Minibinder variants against Cas2

The target is the bacterial CRISPR-associated endoribonuclease Cas2.

Target sequence: MYVIITYDVGEKRVGKVCRKLKEYLTWTQNSVFEGEISKTQLLKCLAELERIIISNEDSVYFYEVNNPRHIKKKVMGVEKSFEELFL

Starting binder: MGKISDAMEIMKEIIEKNKGNYEKGMSLLKEAFDKQFGAGAKDKSKEAVKFFKKLFIDVFEELHEEAKNQ

Predicted complex (target, then binder):
Amino acid sequence: MYVIITYDVGEKRVGKVCRKLKEYLTWTQNSVFEGEISKTQLLKCLAELERIIISNEDSVYFYEVNNPRHIKKKVMGVEKSFEELFL
Amino acid sequence: MGKISDAMEIMKEIIEKNKGNYEKGMSLLKEAFDKQFGAGAKDKSKEAVKFFKKLFIDVFEELHEEAKNQ
């Protein structure tokens, strides 16, 4: 399945969330990850995120995409590169 | 609360104990999920609970098939 995950997480936890999501998905921009993932890997990812976030302070949004080729991405300003994913 | 983590542990236990009986295992999973996530889920969280339930069912099917072949 193809997913887009966005998050709004407290400063002390945001680094852990980012590092965890890099194990499963592709970073696209600040607080945004996406890619193909199996249902089993998605459930594992969600369980690990659950242990990091504080449910009444943090938010994680999941967008299930039926056909990712219909997503048209446009950039205004500087386009971030894949090199930024390896810092 | 580790509700997702707790539900995953229960699912793994159900799979291990019911390797030869998919229908019993699936019934136990649905019951366990409803206990874990059923209370107080109204309005805004209904779609999230429905999404998670479907996700757990599909994962159970995958992991049960893998456990049967091992």

All structures and binding outcomes here are computed predictions rather than experimental measurements.

1. Leu55Thr lowers predicted affinity relative to the starting design, which remains the parent. In the binder's third helix, Leu55 rests against target Lys39, Leu42 and Leu43. With threonine, no reliable binding pose emerges, probably because a shorter, more polar side chain covers this nonpolar patch poorly.

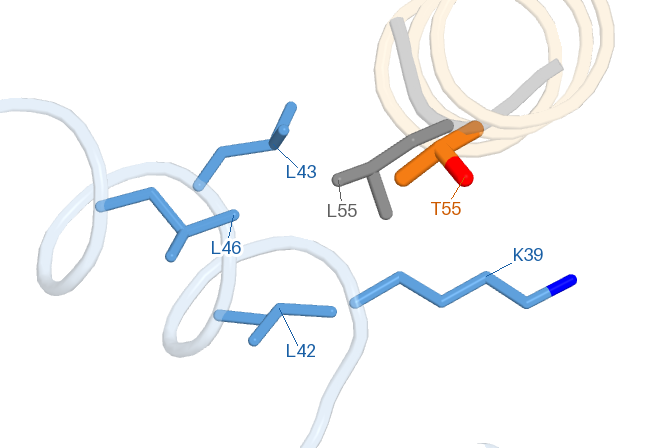
Leu55Thr beside target Lys39, Leu42, Leu43 and Leu46, with the old side chain gray, the new one orange and target residues blue. Only one of the repeated predictions is pictured each time, with dashes for its possible hydrogen bonds; the text follows the consensus of the predictions, so the two can differ.

2. Ser5Ala/Met11Phe gives a far poorer predicted binder, with an uncertain placement. Both sites are in helix 1, where Ser5 hydrogen-bonds to target Arg51 and, through its backbone, to Glu50, while Met11 grazes target Leu43. The missing hydroxyl, the bulky new ring or both could be responsible, and neither mutation is kept.

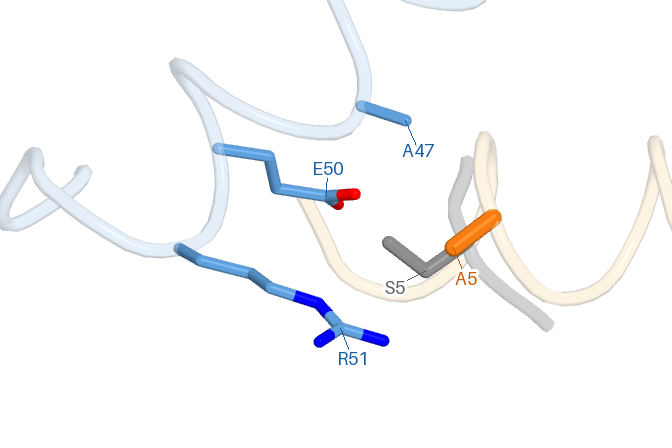
Ser5Ala near target Ala47, Glu50 and Arg51.

3. With Asp58Tyr, predicted affinity falls sharply, so the parent stands. Asp58 in helix 3 lies against target Lys39 and forms a salt bridge with it; the tyrosine design cannot be placed with confidence. This comparison alone does not separate losing the charge from adding a large ring.

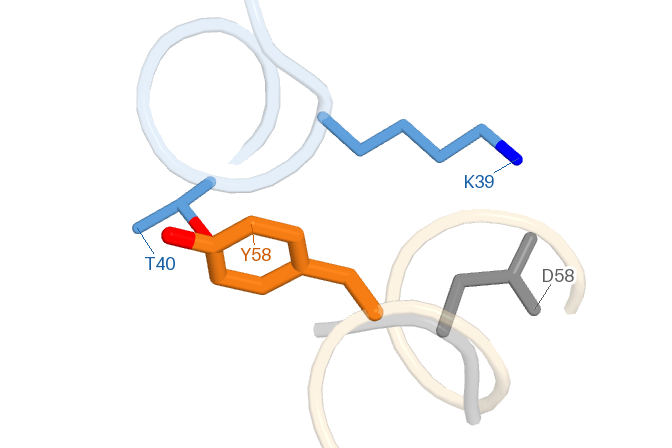
Asp58Tyr overlaid on the parent's pose, with target Lys39 and Thr40.

4. Lys3Leu/Ala39Glu is predicted to be neutral and is not carried forward. Binder position 3, in helix 1, hydrogen-bonds to target Glu50 through its backbone, which leucine does too. Binder position 39 lies in a loop and makes no consistent target contact as either alanine or glutamate.

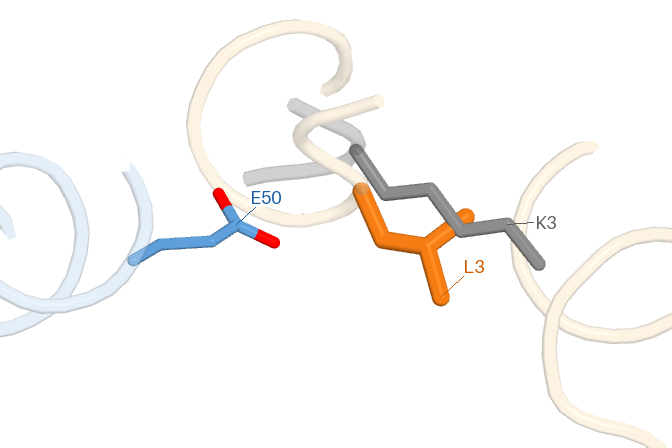
Lys3Leu next to target Glu50.

5. Phe52Leu is predicted to be beneficial, and this design becomes the parent. The helix 3 phenylalanine sits against target Leu46, whereas leucine only brushes Leu43 and Leu46. Those lighter contacts do not explain the gain, though a smaller, still hydrophobic side chain may let the helix settle more comfortably.

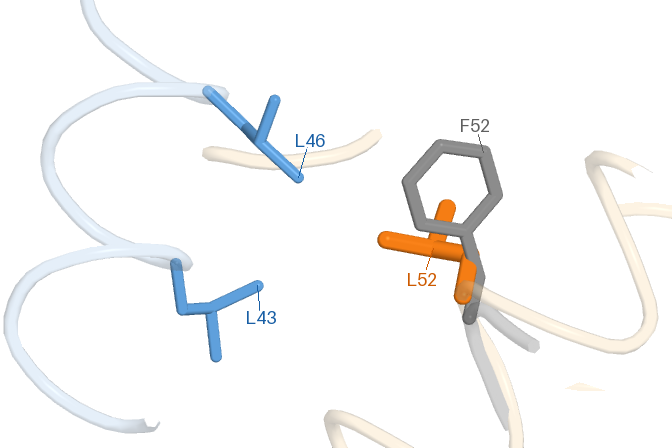
Phe52Leu with target Leu43 and Leu46.

6. Ile4Phe/Glu62Gly is far inferior by the score and is dropped. In the parent, Ile4 of helix 1 nestles against target Leu46, Ala47 and Glu50, and Glu62 of helix 3 hydrogen-bonds to target Thr40. The new design has no dependable pose. Phenylalanine may crowd its site, while glycine removes a hydrogen-bonding side chain and tends to loosen helices, so either could be at fault.

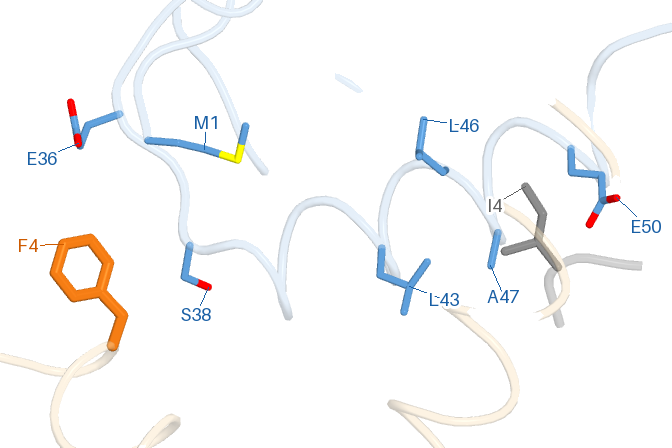
Ile4Phe laid onto the parent's pose, among target residues including Leu43, Leu46, Ala47 and Glu50.

7. Leu52Val makes a poorer predicted binder, and leucine stays. Valine retains the faint contact with target Leu46 but loses the one with Leu43. Its shorter reach and lower helix propensity are plausible causes, so shrinking this side chain seems to help only up to a point.

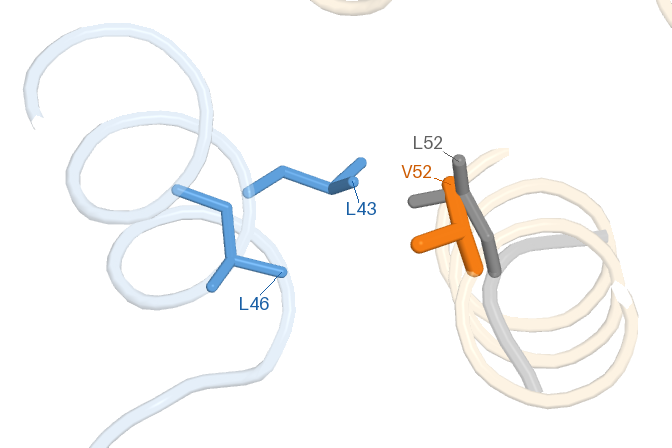
Leu52Val beside target Leu43 and Leu46.

8. Lys3Asn/Leu52Trp is predicted to be strongly deleterious, leaving the parent unchanged. Asn3 preserves the backbone hydrogen bond to target Glu50, and Trp52 presses against target Leu46 and Phe62. Elsewhere in the binder, Phe51 reaches target Phe62 and Ser5 gains a backbone bond to target Glu50, but Leu55 loses target Leu42. New contacts evidently need not mean a better fit. Tryptophan may disturb the seating of helix 3, although its effect is not isolated.

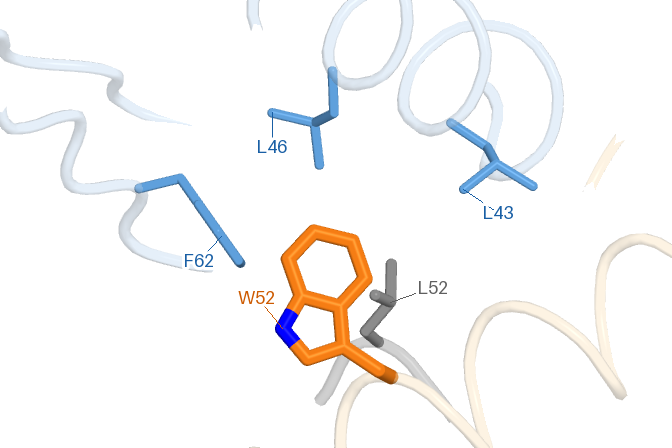
Leu52Trp with target Leu43, Leu46 and Phe62.

9. For Ile4Leu/Glu61Lys, predicted affinity falls steeply, and the pair is discarded. No trustworthy pose remains. Glu61 in helix 3 has no steady target partner, so suspicion rests on binder position 4, where leucine's different branching may fit target Leu46, Ala47 and Glu50 less well. The charge reversal could also contribute.

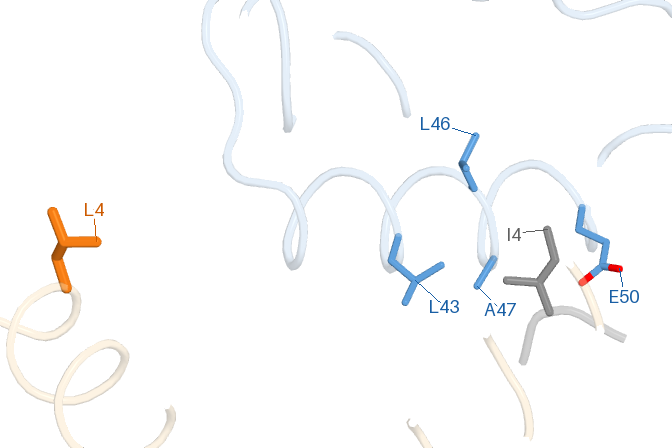
Ile4Leu superimposed on the parent's pose, near target Leu43, Leu46, Ala47 and Glu50.

10. Lys53Arg leaves predicted affinity about the same and is not adopted. This helix 3 position stays positively charged, and neither side chain consistently meets the target.

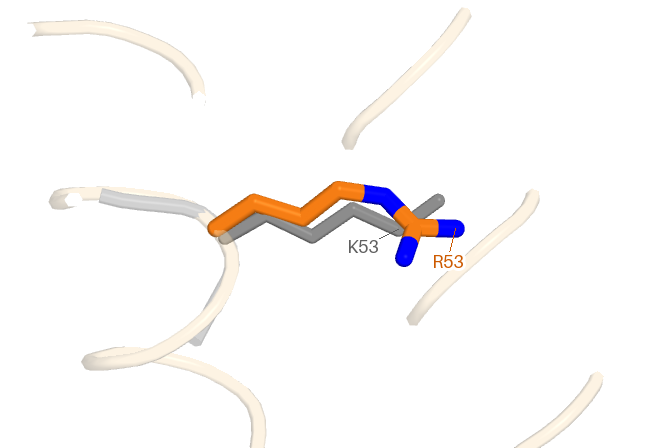
Lys53Arg, with no target residue close enough to draw.

11. Lys3Arg is predicted to be harmless, though it does not displace the parent. The backbone hydrogen bond to target Glu50 persists, as it does with leucine and asparagine. Arginine adds no salt bridge despite the acidic residue nearby.

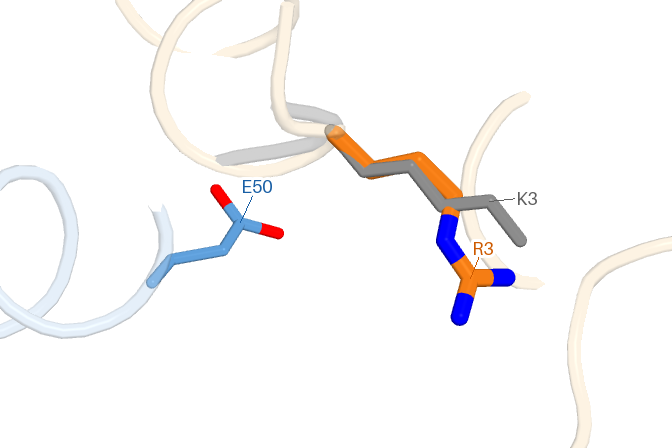
Lys3Arg alongside target Glu50.

12. Ile4Asn is a much poorer predicted binder and is set aside. Isoleucine packs against target Leu46, Ala47 and Glu50 and makes a backbone hydrogen bond to the last, but asparagine merely skims Glu50. The pose shifts, binder Lys3 loses its bond to that glutamate, and binder Met8 leaves target Leu43. This single mutation suggests that hydrophobic packing at position 4 anchors helix 1.

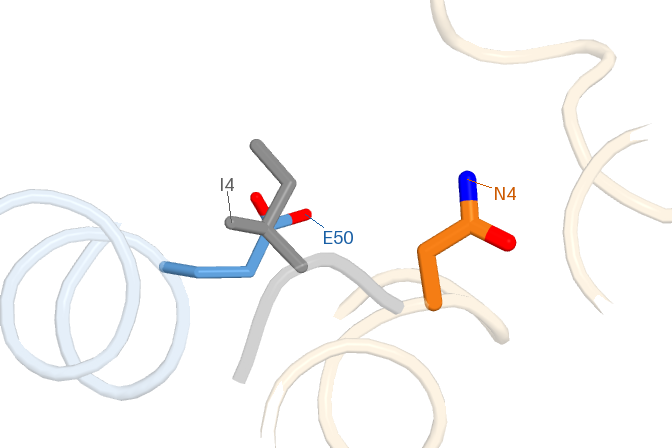
Ile4Asn near target Glu50, with the parent laid onto the new pose.

13. Val59Trp is predicted to be very harmful, so valine is retained. From helix 3, Val59 contacts target Lys39, Thr40 and Leu43; tryptophan keeps only the latter two. Binder Lys54 also loses its like-charge approach to target Lys39, but any relief is insufficient. The indole is probably too large for a site that suits valine.

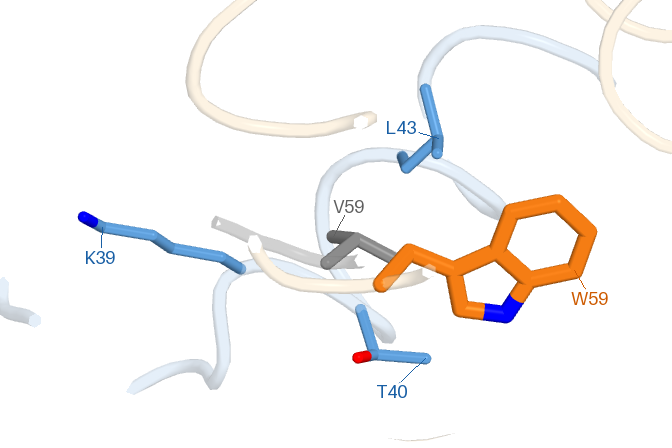
Val59Trp against target Lys39, Thr40 and Leu43.

14. Asp58Ala is level with the parent by the score, and aspartate stays. Alanine still touches target Lys39 but cannot form the salt bridge. The close approach of binder Lys54 to that lysine also disappears, perhaps offsetting the loss. Since the bridge appears dispensable, the tyrosine in design 3 more likely suffers from its bulk.

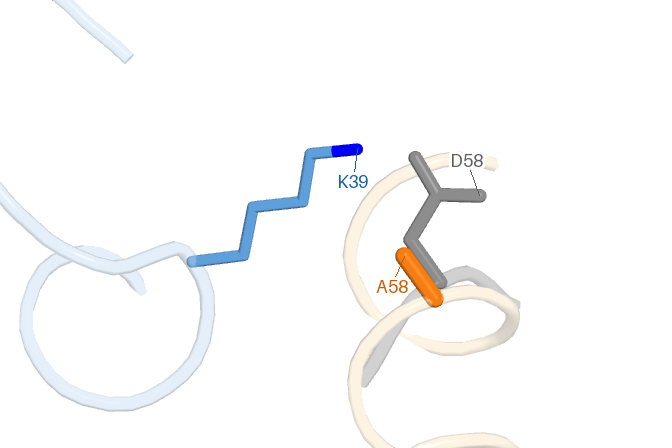
Asp58Ala next to target Lys39.

15. With Met1Ser/Lys44Tyr, predicted affinity rises, and both mutations join Leu52 in the new parent. Neither binder loop position holds a steady target contact beforehand, and Ser1 still has none, but Tyr44 hydrogen-bonds to target Glu50. Binder Asp43 now touches and hydrogen-bonds to target Ser55, and binder Phe51 meets target Met1. Tyrosine looks the likelier source of this wider interface, but neither mutation is tested alone.

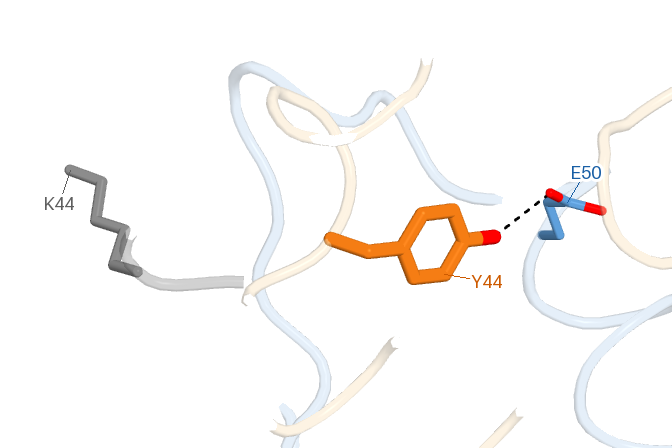
Lys44Tyr and target Glu50, with the previous parent laid onto the new pose.

16. Leu55Ala/Asp58His is inferior to the new parent by the score and is not kept. Ala55 holds on to target Leu43 but gives up Lys39 and Leu42. His58 touches target Lys39 without a salt bridge, and binder Glu62 loses its hydrogen bond to target Thr40. Designs 1 and 14 point toward the missing leucine as the cause, though histidine may add a cost.

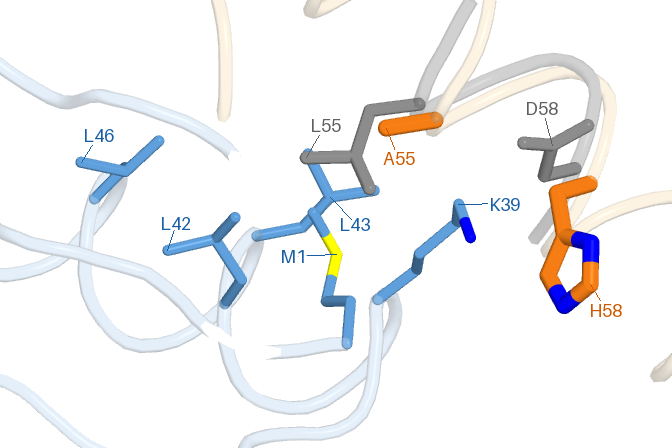
Leu55Ala/Asp58His with target Met1, Lys39, Leu42, Leu43 and Leu46.

17. Met11Phe/Leu55Lys is predicted to be severely deleterious and is dropped. The light touch of binder Met11 on target Leu43 and the packing of binder Leu55 give way to an unreliable pose. Lysine would put a positive charge beside target Lys39, Leu42 and Leu43, a likely mismatch. However, Met11Phe also appears in the far poorer design 2 and may share the blame.

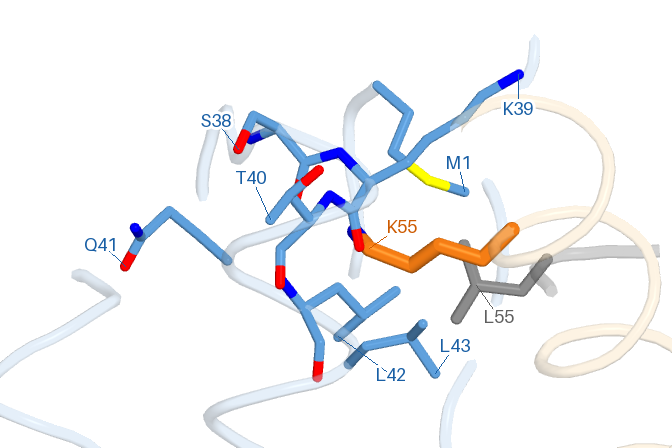
Leu55Lys overlaid on the parent's pose, among target residues including Lys39, Leu42 and Leu43.

18. Lys53Arg, now on the parent carrying Ser1 and Tyr44, is again predicted to be neutral and is left out. Even with the wider interface, neither residue at this helix 3 position makes a lasting target contact.

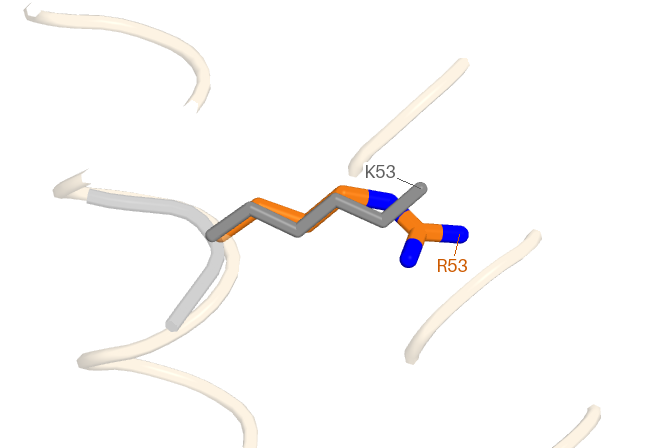
Lys53Arg in the later parent, with no target residue near enough to show.

The best overall is design 15, which carries Met1Ser/Lys44Tyr/Phe52Leu. It is a far better predicted binder than the start, with a confidently modelled interface.

Final binder: SGKISDAMEIMKEIIEKNKGNYEKGMSLLKEAFDKQFGAGAKDYSKEAVKFLKKLFIDVFEELHEEAKNQ

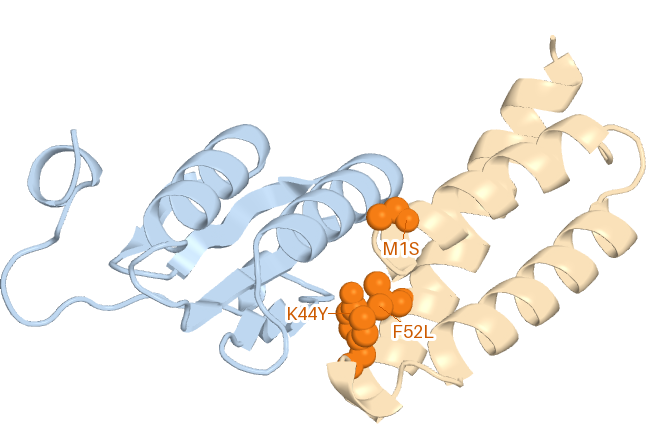
The whole final complex, with the target pale blue, the binder pale orange and side chains that differ from the start as orange spheres.

Against Cas2, the predictions favor closely fitting hydrophobic side chains along the target helix that runs through Lys39, Leu42, Leu43, Leu46 and Ala47. On the binder, that means isoleucine at 4, leucine at 55 and compact valine at 59, with Met8 and Phe56 also covering target Leu43. At binder position 52, leucine is preferred to both phenylalanine and valine. Binder Phe51 extends the packing to target Met1, Leu42, Phe62 and Glu64.

Around this core, the favored design makes polar contacts. Target Glu50 takes hydrogen bonds from binder Tyr44 and the backbone at positions 3 and 4, while binder Asp43 and Glu62 pair with target Ser55 and Thr40, respectively. Binder positions 3 and 53 tolerate some variation, and 58 can trade its salt bridge for alanine. The predictions argue against polar replacements at 4 and 55 and large aromatic rings at 58 and 59. Less certainly, because those mutations come in pairs, they also disfavor phenylalanine at 4 or 11, leucine at 4 and tryptophan at 52.